Side-chain substitutions in a minibinder against a Desulfovibrio cation transporter

A phenylalanine projects from a strand of the target, a cation transporter from Desulfovibrio, into a site where nonpolar side chains lie among charged ones. The binder is a helical protein of 63 residues. All structures and outcomes here are computed, and verdicts on binding describe the predicted quality of the interface, untested by experiment.

Target sequence: MKALHLLKYVRSFVDGRVRIRHPALHDASVAALAEARMKTIAGVASVECNPVSGSVLITYDSKIIPKDRLFAIGEAWAVYLDKVKTGKAADVPEF

Starting binder sequence: NNSDEDFEKFMEEVLKAVEGKKGMTDFLMDVLQEAFKNGFEKMSPKAKEKFTEKTIKKGKKLQ

This is the structural model for those sequences.
């Protein structure tokens, strides 16, 4: 499991609640896509993007999402956002 | 901002120390919680150094 891309973007964390900041999230269409897709993940209770700050606040049930799965989801999205930021073709993560 | 860079470097060093070890994911979750609970960004440079050394030492005890 690789979490290097994800870890540098974490800005707040307690079990069940994480805030991420990423430059690509300043784009409202990117933020809306991330919000819509992450809300469909079993165990995610809420997803709130803020394009002004380029951040997303996620709450989740850690009894439903194992820690390894949480890191895998976060890493896939961090890689996607990095690609979007650089203008590269990127597949939207699926879970 | 400089505190973001310090945090990113901290997590990168910790990850390198525990990469591939059993229990890495649980340990990284604990590190994240502790860093934000203790206010890593507000620590003096010396306190950040001590916190980093303590964290890496714990990580090296993983199997």
């Amino acid at each position: 499991m690789k979490a290097l891309h994800l870890l540098k973007y974490v800005r707040s964390f307690v079990d069940g609640r994480v805030r991420i900041r990423h430059p690509a999230l300043h784009d409202a269409s990117v933020a809306a896509l991330a919000e819509a897709r992450m809300k469909t993940i079993a165990g995610v209770a809420s997803v709130e993007c803020n394009p002004v700050s380029g951040s997303v606040l996620i709450t989740y049930d850690s009894k439903i999402i194992p820690k390894d799965r949480l890191f895998a989801i976060g890493e896939a999205w961090a890689v996607y956002l990095d690609k979007v930021k650089t203008g590269k073709a990127a597949d939207v993560p699926e879970f | 901002n400089n505190s973001d860079e310090d945090f990113e470097k901290f997590m990168e060093e910790v990850l390198k120390a525990v990469e591939g070890k059993k229990g890495m994911t649980d340990f990284l979750m604990d590190v994240l919680q502790e860093a934000f609970k203790n206010g890593f960004e507000k620590m003096s440079p010396k306190a950040k150094e001590k916190f980093t050394e303590k964290t890496i030492k714990k990580g090296k005890k993983l199997q």

Initially, binder helix 1 meets target L4, L7, K8 and R11, while helix 2 runs from target K67, D68, L70 and F71 to the strand bearing F13. Each design is made from, and compared with, the best so far, called the reference.

The F7→N variant is predicted to bind the target worse. Binder F7, in helix 1, only grazes target L7 and V10, yet with asparagine the binder cannot be placed reliably. Such light contacts do not explain the result, though the position may need nonpolar bulk.

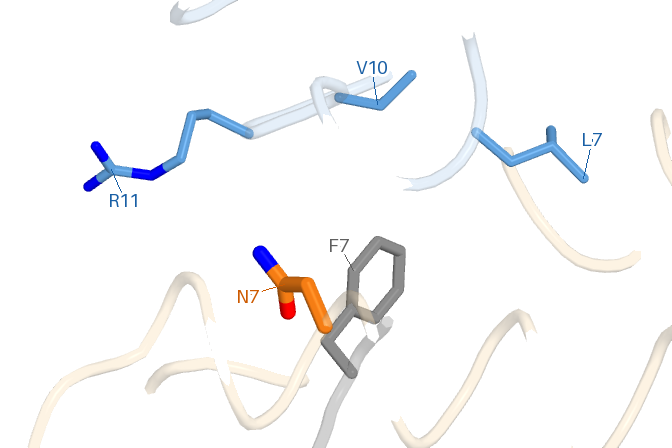
Binder F7→N beside target L7, V10 and R11, with the old side chain gray, the new one orange and target residues blue. Each close-up shows one of several predicted models, with close polar atoms joined by dashes; the text goes by what most predictions agree on, which may be fewer bonds.

Against the reference, M29→F gives far stronger predicted binding. In helix 2, phenylalanine keeps the methionine's contacts with target F13, K67, L70 and F71 and adds D15, while binder L32 gains target F71. A rigid ring probably fills this partly aromatic patch better than a flexible chain. This design becomes the reference.

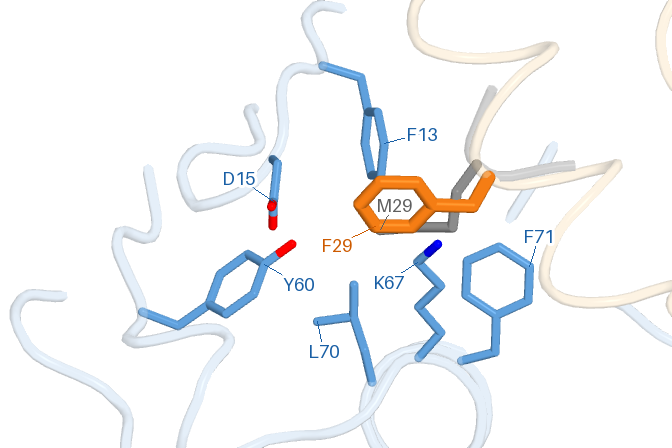
Binder M29→F among target F13, D15, K67, L70 and F71.

F36→T is likely a setback for predicted binding. The helix 2 ring covers target V10, R11, S12 and F13, whereas threonine rests on R11 and S12 and hydrogen-bonds to the F13 backbone. Binder Q33 also loses target D15. Here the new bond apparently does not repay the lost packing.

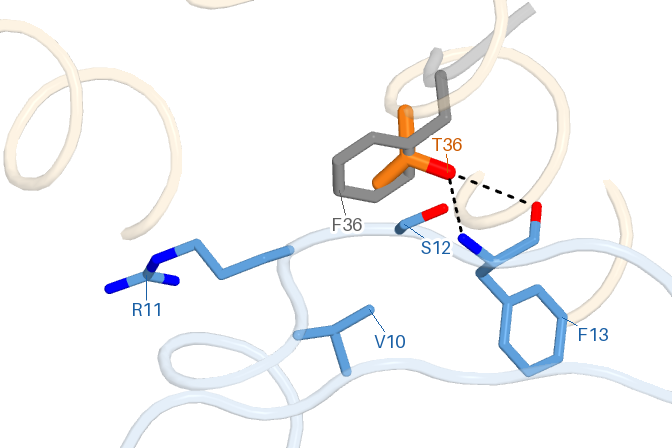
Binder F36→T beside target V10, R11, S12 and F13.

Upon F29→W, the complex is predicted to form less readily. Tryptophan reaches target Y60 but gives up D15 and F71, and binder Q33 loses its hold on target V14 and D15. The larger ring seems to fit awkwardly, disturbing its neighbor one helical turn away.

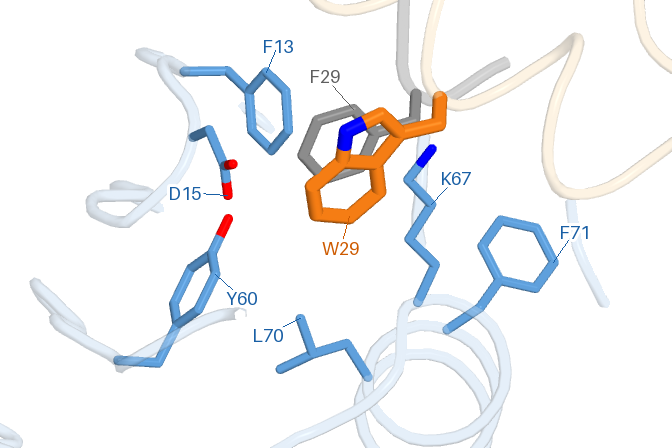
Binder F29→W among target F13, D15, Y60 and F71.

With T25→I in place, predicted binding rises. Both side chains, early in helix 2, lie against target K67, D68 and F71, but isoleucine forfeits the hydrogen bond to D68. Extra nonpolar surface beside F71 plausibly outweighs that loss. The reference now carries I25 and F29.

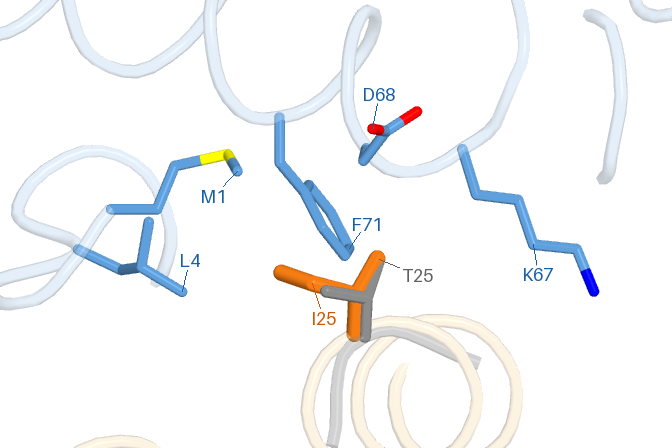
Binder T25→I beside target K67, D68 and F71.

The Q33→E variant is expected to bind far worse. Glutamate in helix 2 still touches target F13 and V14 but loses D15, including the hydrogen bond to its backbone, and several helix 1 contacts lapse. Replacing an amide donor with a negative charge near an aspartate may be costly in this background.

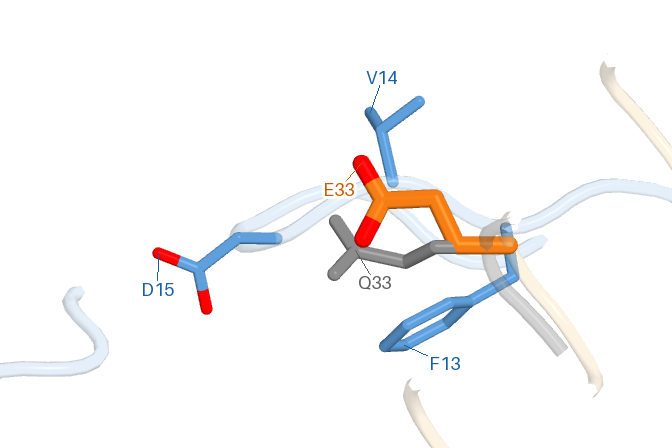
Binder Q33→E beside target F13, V14 and D15.

Relative to the reference, D30→Q is a weaker binder in the prediction. The helix 2 aspartate just reaches target K67, while glutamine finds no lasting partner, and packing on target L7, V14 and L70 thins elsewhere. Attraction to the lysine may help seat the helix.

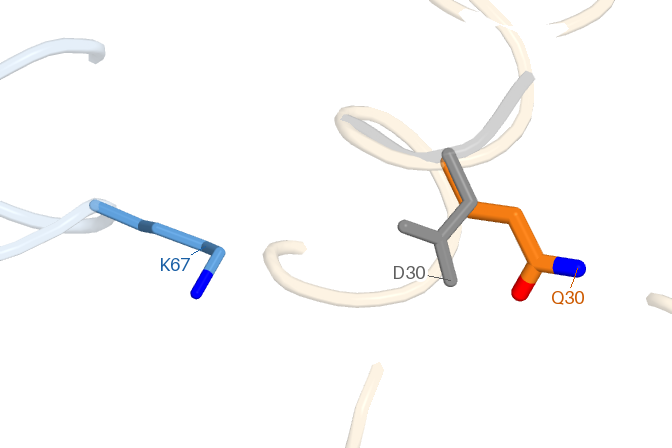
Binder D30→Q near target K67.

F7→L/Q33→E/F36→T is likely an improvement in predicted binding. Binder position 7 moves from target V10 to R11, binder E33 loses target D15, and binder T36 hydrogen-bonds to the backbone of target F13. Binder D30 gains a salt bridge to target K67 and binder K37 reaches target V14, although other contacts lapse, including the bridge from binder E8 to target R11. Q33→E and F36→T are each unfavorable alone, so their effects appear to depend on context, and no single substitution can take the credit. All three enter the reference.

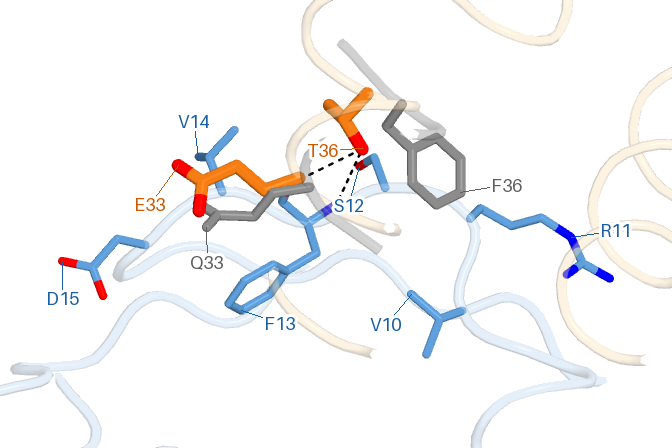
Binder F36→T and Q33→E along target V10 through D15.

Upon E12→L, the complex is predicted to form about as readily. The helix 1 glutamate has no persistent partner, while leucine leans on target K8. This contact is probably too peripheral to matter, and the reference keeps E12.

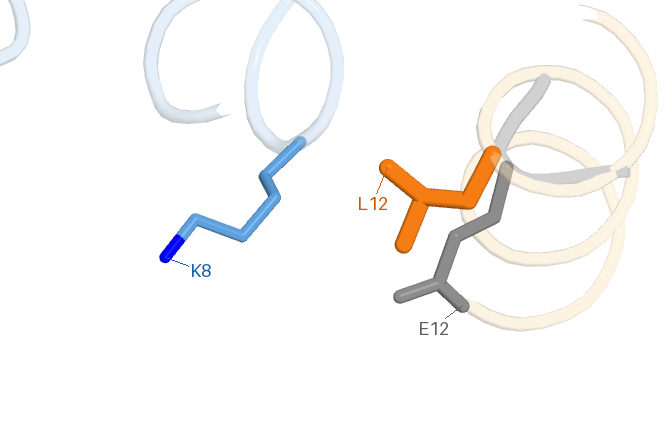
Binder E12→L beside target K8.

With K48→R in place, predicted binding stays roughly level. Neither residue engages the target steadily from helix 3, and the positive charge is conserved. The substitution is not carried forward.

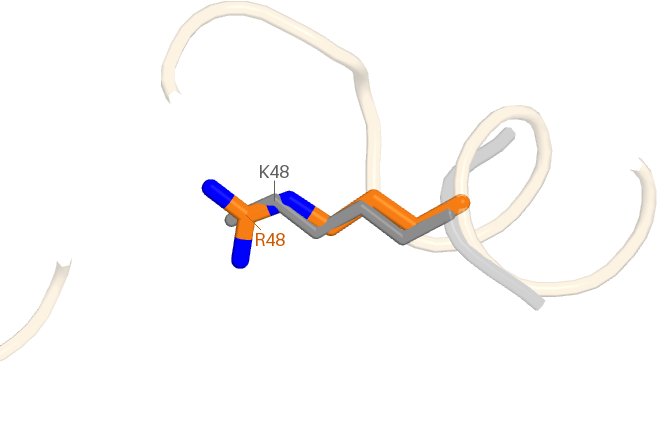
Binder K48→R, with no target residue near enough to draw.

The M11→G variant is predicted to bind far worse. Methionine in helix 1 rests on target L7, whereas glycine merely brushes target L4. New contacts arise nearby, but binder D4 loses its salt bridges to target R11 and R21. Glycine removes a nonpolar support and may also loosen the helix.

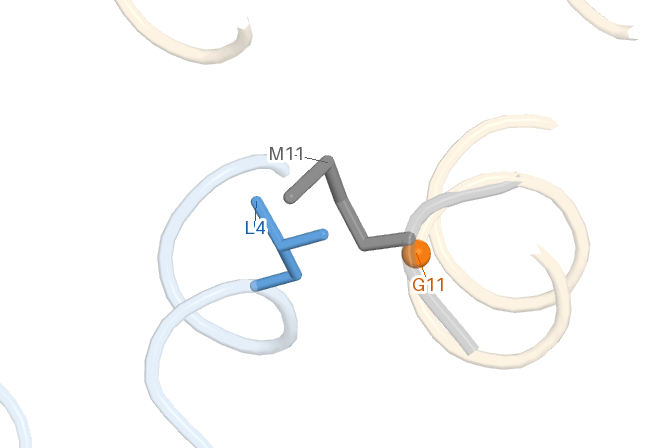
Binder M11→G near target L4, with the old binder superposed on the new pose.

Set against the reference, M24→W is about equivalent in predicted binding. This helix 2 position exchanges target M1 for F71, while binder I25 loses target D68. Gains and losses may cancel, and the reference retains M24.

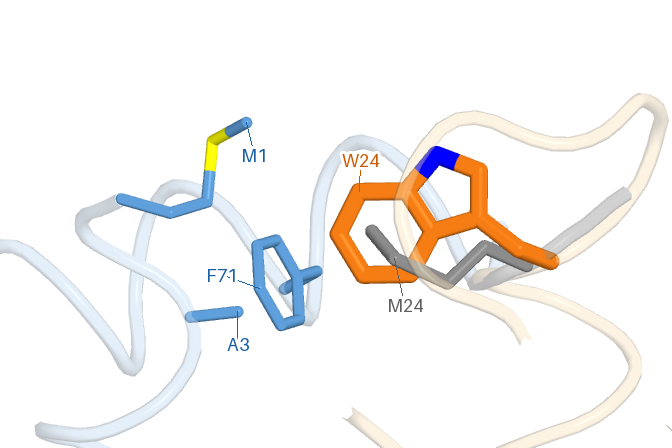
Binder M24→W near target M1, A3 and F71.

E19→D/I25→V/L32→F is likely a large setback for predicted binding. In the reference, binder loop residue E19 touches target M1, binder I25 meets target K67, D68 and F71, and binder L32 sits on target V10 and F13. The variant has no dependable placement. Crowding by the ring at 32 is plausible, but cannot be separated from the shortening of the other two side chains.

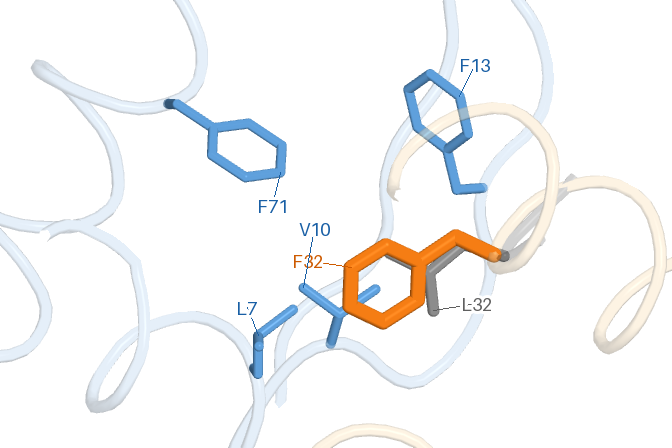
Binder L32→F among target L7, V10, F13 and F71.

Upon L32→Q, the complex is predicted to form far less readily. The helix 2 leucine covers target V10 and F13, and with glutamine no reliable docking remains. Burying a polar amide against these nonpolar residues is the probable penalty.

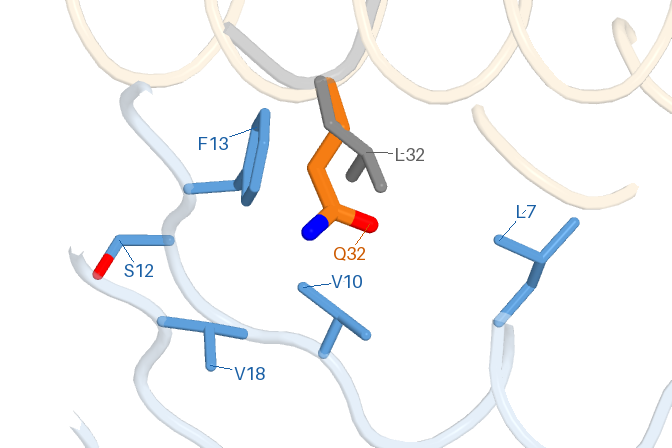
Binder L32→Q near target V10 and F13, with the variant superposed on the earlier pose.

With I25→R in place, predicted binding falls. Arginine retains target F71 but leaves K67 and D68, forming no salt bridge with the aspartate. A long, charged chain probably suits this spot beside a lysine less well than compact isoleucine.

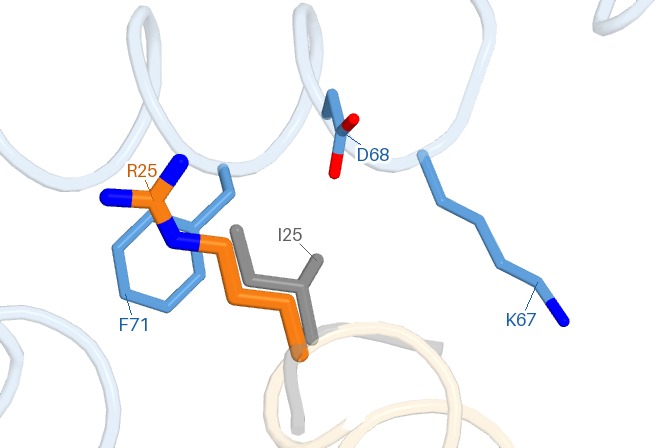
Binder I25→R beside target K67, D68 and F71.

The M11→F/E19→D/E33→D variant is expected to bind far worse. Binder position 11 still meets target L7, position 19 target M1, and position 33 target F13 and V14. Binder E8 regains its salt bridge to target R11, while binder L15 loses target L7. These modest changes explain little of so large a decline.

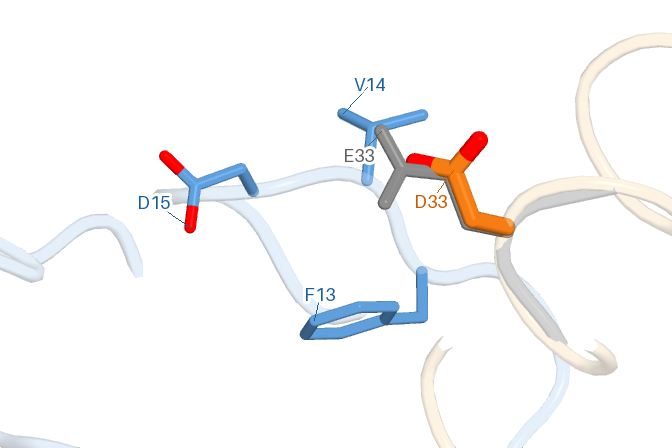
Binder E33→D beside target F13, V14 and D15.

Compared with the reference, L7→I/F29→W/L32→A gives far weaker predicted binding. Isoleucine stays on target R11, but alanine scarcely reaches target V10 and F13, and tryptophan leaves target K67 and L70 for A3, L6, L7 and V10. The binder shifts, parting its M11 from target L7 and breaking the bridge from its D4 to target R11. The large ring may be moving into space that leucine vacates.

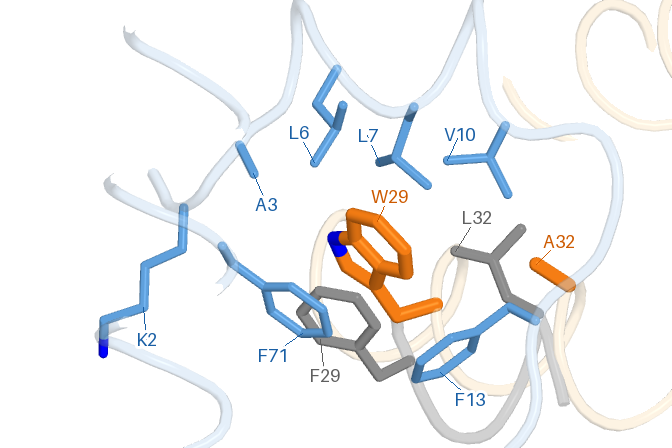
Binder F29→W and L32→A among target A3, L6, L7, V10, F13 and F71.

L15→I/D26→N/F29→Y is likely a large setback in predicted affinity. Binder I15, in helix 1, keeps target L4 but loses L7. Asparagine hydrogen-bonds to target K67, which aspartate only grazed, and tyrosine retains the phenylalanine's partners while hydrogen-bonding to target D15 and Y60. Binder L7 loses target R11. The added bonds may not offset lost packing and the cost of burying polar groups, though no one substitution can be blamed.

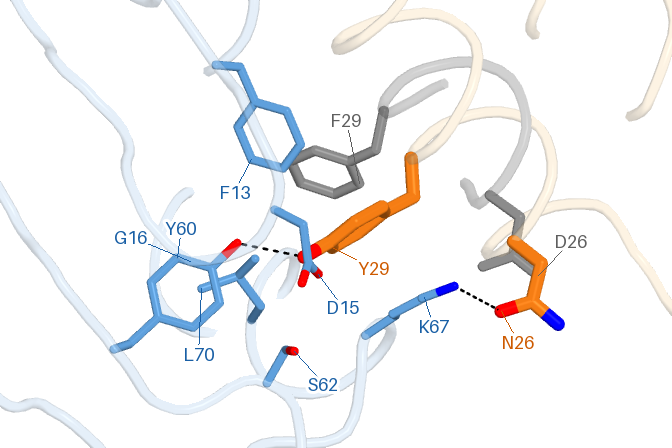
Binder F29→Y and D26→N near target F13, D15, Y60 and K67.

The best design overall carries F7→L/T25→I/M29→F/Q33→E/F36→T. It is predicted to bind far better than the starting design, and its interface is modelled with confidence.

Final binder sequence: NNSDEDLEKFMEEVLKAVEGKKGMIDFLFDVLEEATKNGFEKMSPKAKEKFTEKTIKKGKKLQ

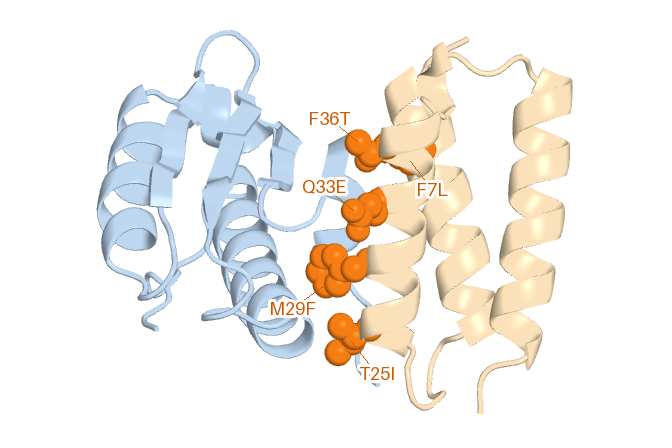
The final complex, with the target pale blue, the binder pale orange and side chains that differ from the start as orange spheres.

The predictions favor a closely fitted nonpolar face on binder helix 2: phenylalanine at 29 against target F13, K67, L70 and F71, isoleucine at 25 beside target F71, and leucine at 32 over target V10 and F13. Helix 1 supports it, with binder M11 and L15 on target L7 and the binder's leucine at 7 on target R11. Around this core, the favored design pairs binder D4 with target R11 and R21, and binder D30 with target K67. Binder E33 and T36 line the target strand, but are favored only as part of the combination with leucine at 7.

On the binder, the predictions disfavor asparagine at 7, glycine at 11, arginine at 25, tryptophan at 29 and glutamine at 30 or 32, while the substitutions tried at 12, 24 and 48 matter little. Overall they favor side chains sized to the target's nonpolar patch over added bulk or hydrogen bonds alone.